Designing a minibinder against a bacterial HIT domain-containing protein

The starting design is a 68-residue minibinder that lays its beta strands and nearby loops against a mostly helical patch of its target, a bacterial HIT domain-containing protein. All structures and outcomes here are predicted, and none comes from measurement.

Target sequence: MSTDFKADPAFDAGSVIALDWPLCQVRLQDDSRFPWLILIPRRTGLHELEDLGRDERTALMDEVLRAGDMVRLLGETSGRPVQKLNVGAIGNITAQLHVHVVGRRHDDAVWPDPVWGRGPATPYGAPALQAAISRLRLSQ

Starting design: EIEYYKDDDDNNYFAFVDIDDLEELGFDDFDEDVIEYFLYVEDKGGYYEYHAYDLNGDEIDKKIVKTK

Co-folded model of the target and the binder:
Amino acid sequence: MSTDFKADPAFDAGSVIALDWPLCQVRLQDDSRFPWLILIPRRTGLHELEDLGRDERTALMDEVLRAGDMVRLLGETSGRPVQKLNVGAIGNITAQLHVHVVGRRHDDAVWPDPVWGRGPATPYGAPALQAAISRLRLSQ
Amino acid sequence: EIEYYKDDDDNNYFAFVDIDDLEELGFDDFDEDVIEYFLYVEDKGGYYEYHAYDLNGDEIDKKIVKTK
């Protein structure tokens, strides 16, 4: 784990820290329209997937799969089971390497479009955000 | 037999509860179709203030106050 790691402050504008996994800082996107996690590998200088070594890319994929399980957990507890996962490394605005894992439903706000650029977000509100984070942390 | 967890950032507590727990605490306007609520308990120094929310964030209209 790098002692110089810092998540880009831009992540704070729309998400909160939820979990700390062996490779990634895991954030919950503050948009209740979708159960949506962001994984940020805790290494300095990462912009693209090829900046990771092979073992780290394997670890990242394992944590992406784990994040899918967590996204499904959030869907189940909200009574809207996830029907499809979307996984993407989209860094056109925040260049620091991060991977989105998003739970989708055929009746969600933007189906079948990807969620990126499709606003506005519907923030959880403080109690629901606390509940979602608490659920994630208790499931570890 | 509610399992409370401490909110690390303040003197508050939380729990995930069912409607039987809510009824025992004194809530009476919950949605019987909702199987789980988020209970948030604020320590106000001399009393506790209990708030219950469904998992979409909608608060049960009444709050419960219990003196220490």
């Amino acid at each position: 784990m790098s002692t110089d790691f810092k998540a880009d402050p831009a992540f704070d504008a729309g998400s909160v820290i939820a979990l700390d996994w062996p490779l990634c800082q895991v954030r919950l996107q503050d948009d209740s329209r979708f159960p949506w996690l962001i994984l940020i590998p805790r290494r300095t200088g990462l912009h693209e997937l090829e900046d990771l070594g092979r073992d780290e890319r394997t670890a990242l994929m394992d944590e992406v799969l784990r994040a899918g399980d967590m996204v499904r957990l959030l869907g189940e507890t909200s009574g809207r089971p996830v029907q499809k996962l979307n996984v993407g490394a989209i860094g056109n605005i925040t260049a620091q390497l991060h991977v989105h894992v998003v739970g989708r439903r055929h009746d969600d706000a933007v189906w079948p479009d990807p969620v990126w650029g499709r606003g506005p977000a519907t923030p959880y509100g403080a109690p629901a955000l606390q509940a979602a984070i608490s659920r994630l942390r208790l499931s570890q | 037999e509610i399992e409370y967890y401490k909110d690390d950032d303040d003197n508050n507590y939380f729990a995930f509860v069912d409607i039987d727990d809510l009824e025992e605490l004194g809530f009476d306007d919950f949605d019987e179709d909702v199987i789980e609520y988020f209970l948030y308990v604020e320590d106000k120094g001399g009393y506790y203030e209990y708030h219950a929310y469904d998992l979409n964030g909608d608060e049960i209209d009444k709050k419960i106050v219990k003196t220490k």

On the binder's first strand, Phe14 rests against target Ser134 and Leu138, and Phe16 against Ser134, Arg135 and Leu138. Phe38 on the second strand covers target Gln130 and Ala131, and Tyr53 on the third meets target Pro127. From the binder's loops, Tyr5 reaches target Leu138, Leu55 leans on target Thr77, and Glu36 forms a salt bridge with target Arg135. Each variant is made from and compared with the working design, the best so far, which at first is the starting design.

Introducing Y5N/E36Y into the binder sharply lowers its predicted affinity for the target. Asparagine offers target Leu138 little of the nonpolar surface that Tyr5 provides, and tyrosine at position 36 has no negative charge to pair with target Arg135. Either loss could be responsible, but the variant has no reliable placement from which to read new contacts. It is dropped.

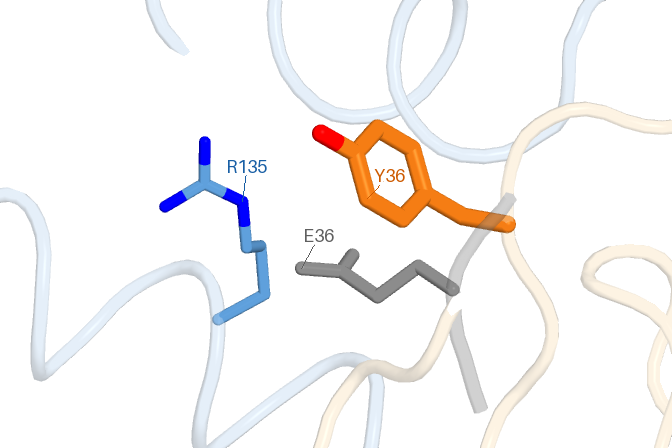
E36Y beside target Arg135, with the old side chain in gray, the new one in orange and the target in blue. Dashes in these pictures mark polar contacts in a single prediction; some don't hold up in repeat predictions, and the text doesn't count them.

F38N/L55S versus the working design: predicted binding is much weaker. Small polar side chains replace the ring over target Gln130 and Ala131 and the leucine against target Thr77. No dependable complex emerges, plausibly because too little nonpolar surface is left to bury, and the starting design stays.

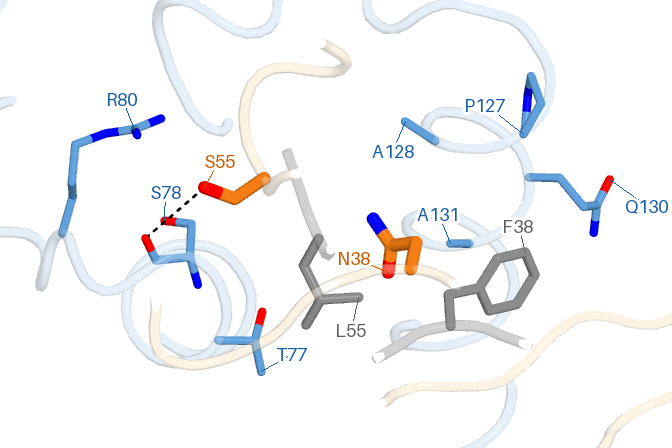
F38N/L55S with target residues including Thr77, Gln130 and Ala131.

The expected effect of D29N/D54T on affinity is beneficial. Neither loop position keeps up contact with the target before or after, so contacts do not explain the gain. Both mutations remove negative charge from a very acidic binder, which might ease repulsion within it. This variant becomes the working design.

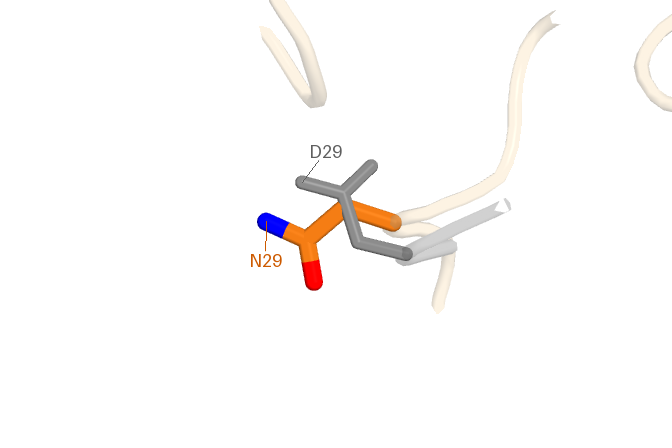
D29N, with no target residue near enough to draw.

With F14A/N56V, the result is modelled as a far looser binder than the working design. Alanine removes the ring that lies on target Ser134, while valine replaces a loop asparagine that only grazes target Tyr124 and Ala128. The lost ring is the likelier cause, though the mutations are not separated and the variant's position on the target is uncertain. Neither is kept.

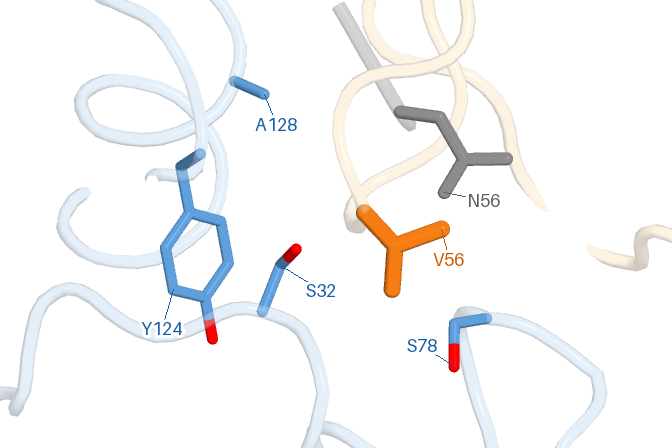
N56V with target Ser32, Ser78, Tyr124 and Ala128.

Putting Y5V/F14E into the binder greatly reduces its computed affinity. Valine has less reach than tyrosine toward target Leu138, and glutamate puts a charge, which is costly to bury, where Phe14 meets target Ser134. Both could contribute to the lack of a well-defined complex, and the variant is set aside.

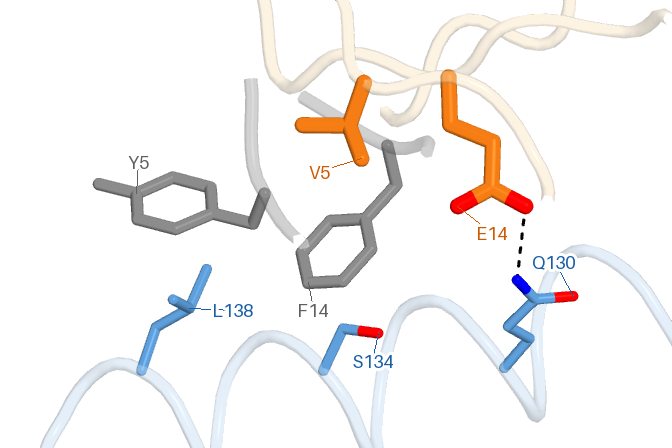
Y5V/F14E with target Gln130, Ser134 and Leu138.

Against the working design, E36A/G57Y is predicted to bind much more weakly. Alanine cannot make the salt bridge to target Arg135. Binder Gly57 lightly brushes target Pro127 and Ala128, so a tyrosine there may crowd the helix or strain the loop. The variant finds no convincing fit and is discarded.

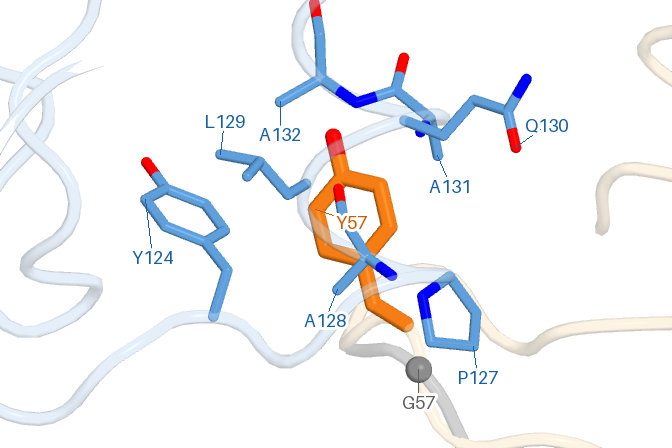
G57Y, overlaid on the earlier design's pose, with target residues including Tyr124, Pro127, Ala128 and Ala131.

The predicted effect of Y5Q/F38Q/N56F on affinity is severely detrimental. Flexible, polar glutamines replace the rings against target Leu138 and against Gln130 and Ala131. A new ring at position 56, where asparagine skims target Tyr124 and Ala128, evidently does not rescue the combination. Its binding arrangement is unresolved, and the working design stands.

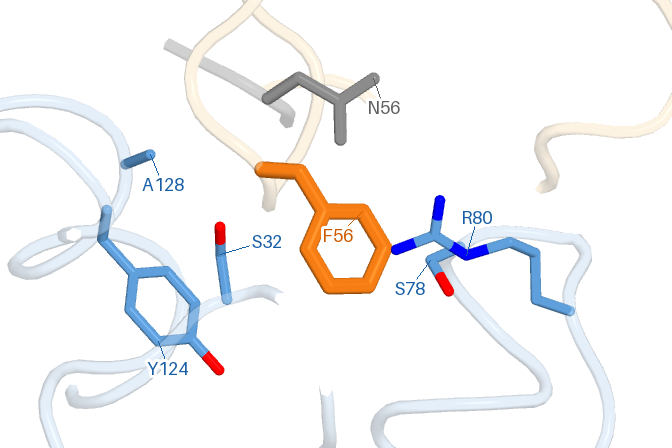
N56F with target Ser32, Ser78, Arg80, Tyr124 and Ala128.

Next is D8E/F16I/Y40I, which gives a far looser predicted binder. In the working design, Asp8 pairs with target Arg137, Phe16 spreads across target Ala131, Ser134, Arg135 and Leu138, and Tyr40 just reaches target Gln130. Glutamate keeps the charge and the Tyr40 contact is marginal, so suspicion falls on position 16, where branched isoleucine may fit worse than a flat ring. There is no trustworthy complex to confirm this, and the variant is dropped.

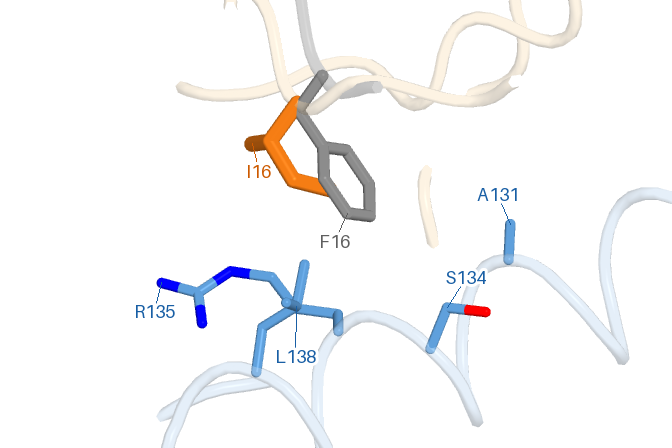
F16I with target Ala131, Ser134, Arg135 and Leu138.

Introducing Y5M/G57Y lowers the expected affinity by a large margin. Methionine is hydrophobic but lacks the flat face that Tyr5 presents to target Leu138, and tyrosine again replaces the glycine beside target Pro127 and Ala128. Glu36 is intact this time, yet the binder still cannot be placed reliably. Lost packing and a crowded loop are both possible causes, and neither mutation is retained.

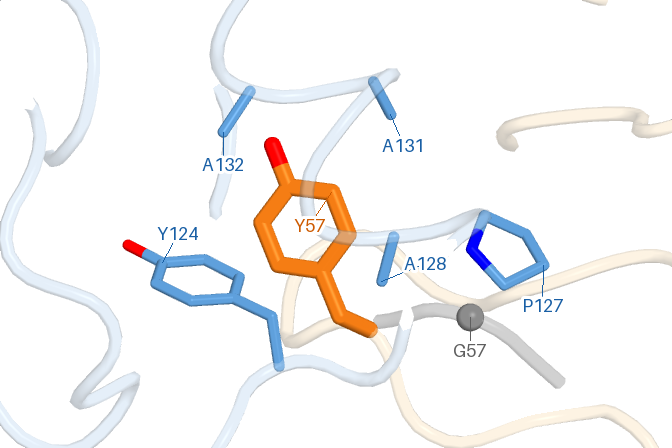
G57Y with target Tyr124, Pro127, Ala128, Ala131 and Ala132.

F16S/Y53L/N56W versus the working design: much weaker in the prediction. Serine is too small to reproduce the broad contact of Phe16 with the target helix, leucine replaces the ring on target Pro127, and tryptophan adds bulk near target Tyr124 and Ala128. Aromatic rings stack well on proline, so the change at position 53 may add to the cost. The new contacts are uncertain, and the variant goes no further.

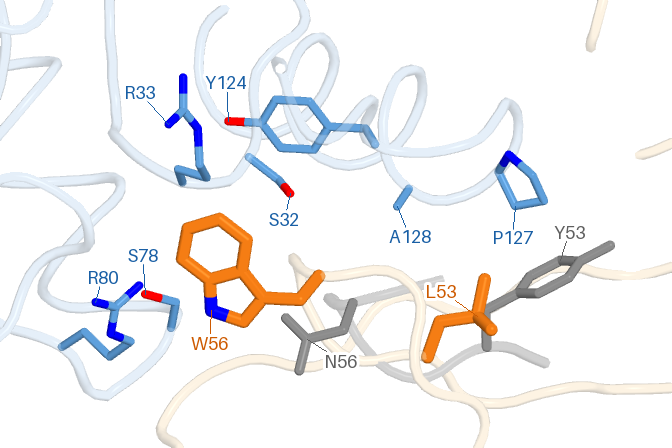
Y53L/N56W with target residues including Tyr124, Pro127 and Ala128.

For F16V/F38R, the computed effect on affinity is strongly detrimental. The two phenylalanines together cover the target helix from Gln130 to Leu138. Valine supplies less surface, and arginine brings positive charge toward a helix already carrying Arg135 and Arg137. Either might explain why no clear binding mode appears. The working design is unchanged.

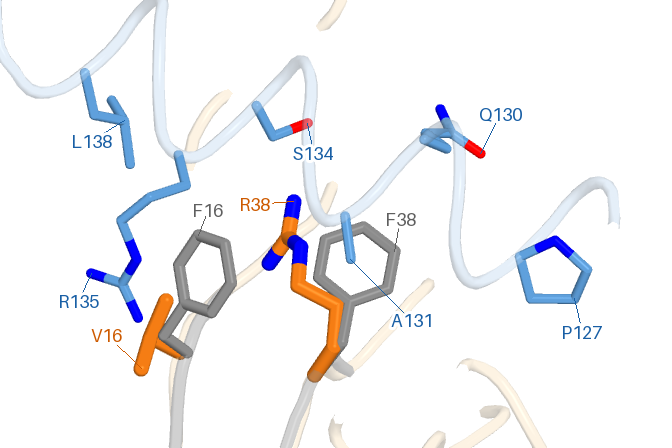
F16V/F38R, overlaid on the earlier design's pose, with target residues including Gln130, Ala131, Arg135 and Leu138.

The variant Y5F/F16Q/E36Q is expected to bind far more loosely than the working design. Phenylalanine preserves a ring for target Leu138 and looks the mildest change. The glutamines remove the ring at position 16 and the charge at position 36, both of which engage target Arg135, and these seem the more probable causes. The complex is poorly defined, and all three mutations are left behind.

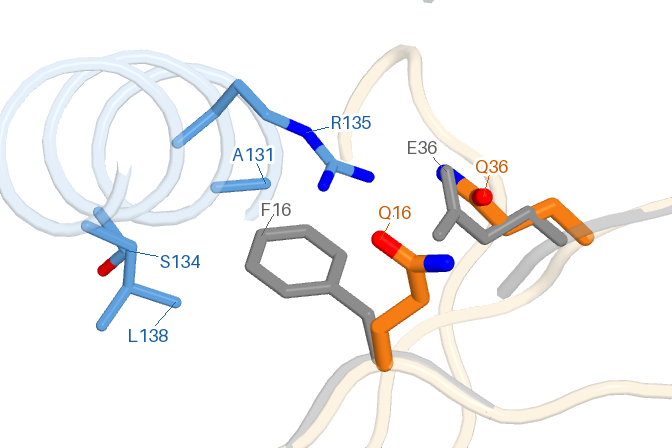
F16Q/E36Q, overlaid on the earlier design's pose, with target Ala131, Ser134, Arg135 and Leu138.

Bringing I35P/Y40T into the binder raises its predicted affinity. Position 35 has no lasting target contact as either residue, and Thr40 grazes target Gln130 much as tyrosine did, so the contacts offer no explanation. Proline may stiffen the loop next to binder Glu36, and threonine generally suits a beta strand. Both mutations join the working design.

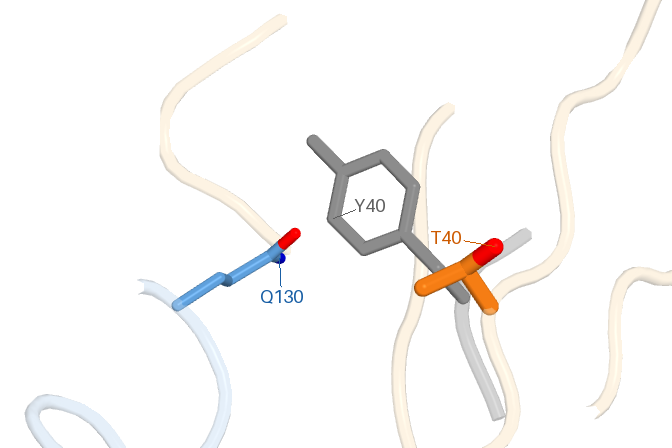
Y40T beside target Gln130.

Compared with this working design, F16Y/L55K has much weaker modelled binding. Tyrosine adds only a hydroxyl to the ring lying among target Ala131, Ser134, Arg135 and Leu138, but that group may lack room or a hydrogen-bond partner. Lysine puts a charge where leucine touches target Thr77 and could equally be responsible. No secure placement settles the question, and the pair is rejected.

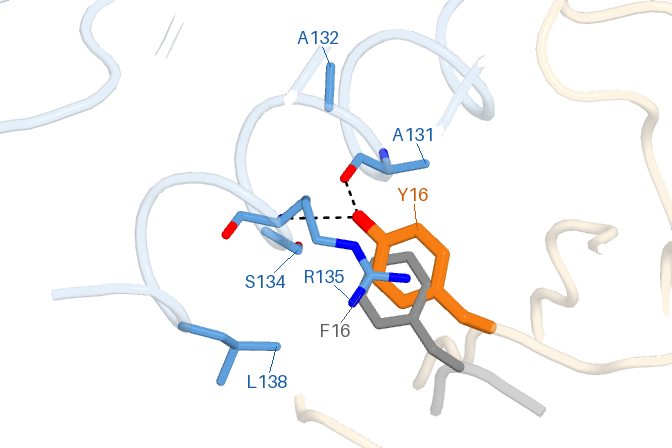
F16Y with target Ala131, Ala132, Ser134, Arg135 and Leu138.

The effect of Y5E/E36F on predicted affinity is heavily detrimental. The mutations offer a carboxylate to nonpolar target Leu138 and an uncharged ring to target Arg135, reversing the chemistry of the original pairings. That mismatch probably accounts for the absence of a credible complex, and the variant is not kept.

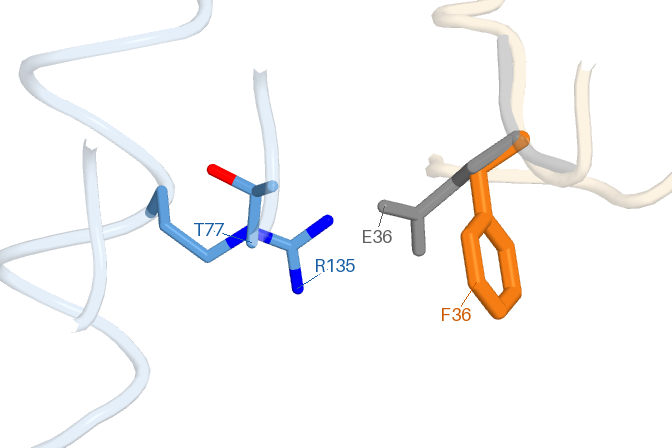
E36F, overlaid on the earlier design's pose, with target Thr77 and Arg135.

With E1R/D10G, the result is a tighter predicted binder than the working design. Neither loop position engages the target consistently in either form, so any cause is presumably indirect. The binder again becomes less negative, and glycine may let its loop turn more easily. Both mutations are carried forward.

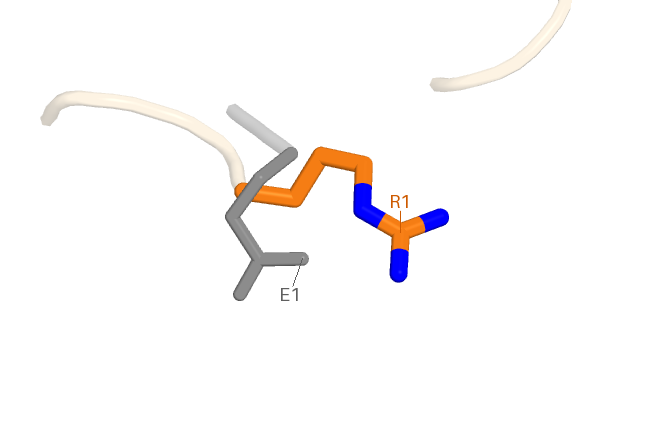
E1R, with no target residue close enough to show.

Introducing F14H/K63P/T67P raises the computed affinity. Where Phe14 simply rested on target Ser134, His14 forms a hydrogen bond to it, keeping a flat ring while offering a polar partner to the serine. Positions 63, in a loop, and 67, in the fourth strand, make no sustained target contact before or after. The hydrogen bond is an appealing explanation, but its effect cannot be separated from that of the prolines. All three are kept.

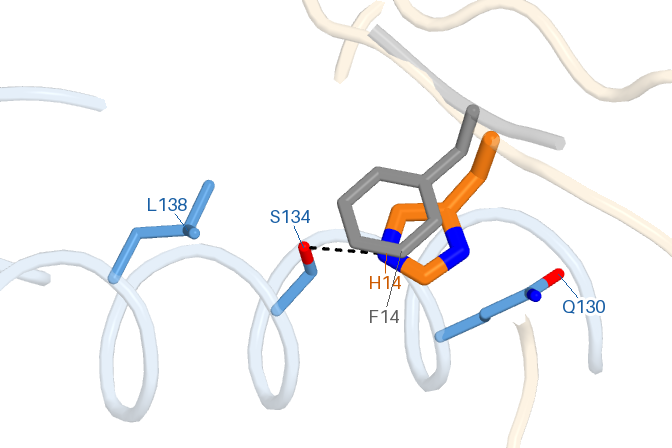
F14H with target Gln130, Ser134 and Leu138.

This variant is the best design overall, carrying E1R/D10G/F14H/D29N/I35P/Y40T/D54T/K63P/T67P. It is predicted to bind far better than the starting design, and its interface is modelled with confidence.

Final design: RIEYYKDDDGNNYHAFVDIDDLEELGFDNFDEDVPEYFLTVEDKGGYYEYHAYTLNGDEIDKPIVKPK

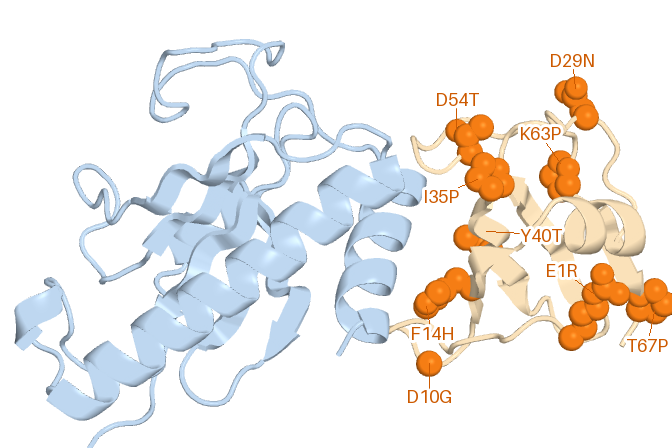
The final complex, with the target in pale blue, the binder in pale orange and side chains that differ from the start as orange spheres.

Against this target, the predictions favor a row of aromatic side chains along the helix from Pro127 to Leu138. Binder Tyr53 sits on target Pro127, Phe38 on Gln130 and Ala131, Phe16 across Ala131, Ser134, Arg135 and Leu138, and Tyr5 on Leu138. Polar partners complete the interface: binder Glu36 and Asp8 form salt bridges with target Arg135 and Arg137 respectively, and binder Asp7 hydrogen-bonds to target Gln130. Position 14 appears to suit a ring, with histidine also able to hydrogen-bond to target Ser134.

The predictions disfavor combinations that replace Tyr5, Phe16 or Phe38, remove the charge of Glu36, or disturb the binder's stretch from Tyr53 to Gly57 by removing the ring at 53, making 55 polar or adding bulk at 56 or 57. Because every variant carries several mutations, these individual preferences remain inferences. The predicted gains come from preserving the aromatic face and its salt bridges while making changes mostly outside them, including trimming negative charge and adding prolines at positions that do not hold the target.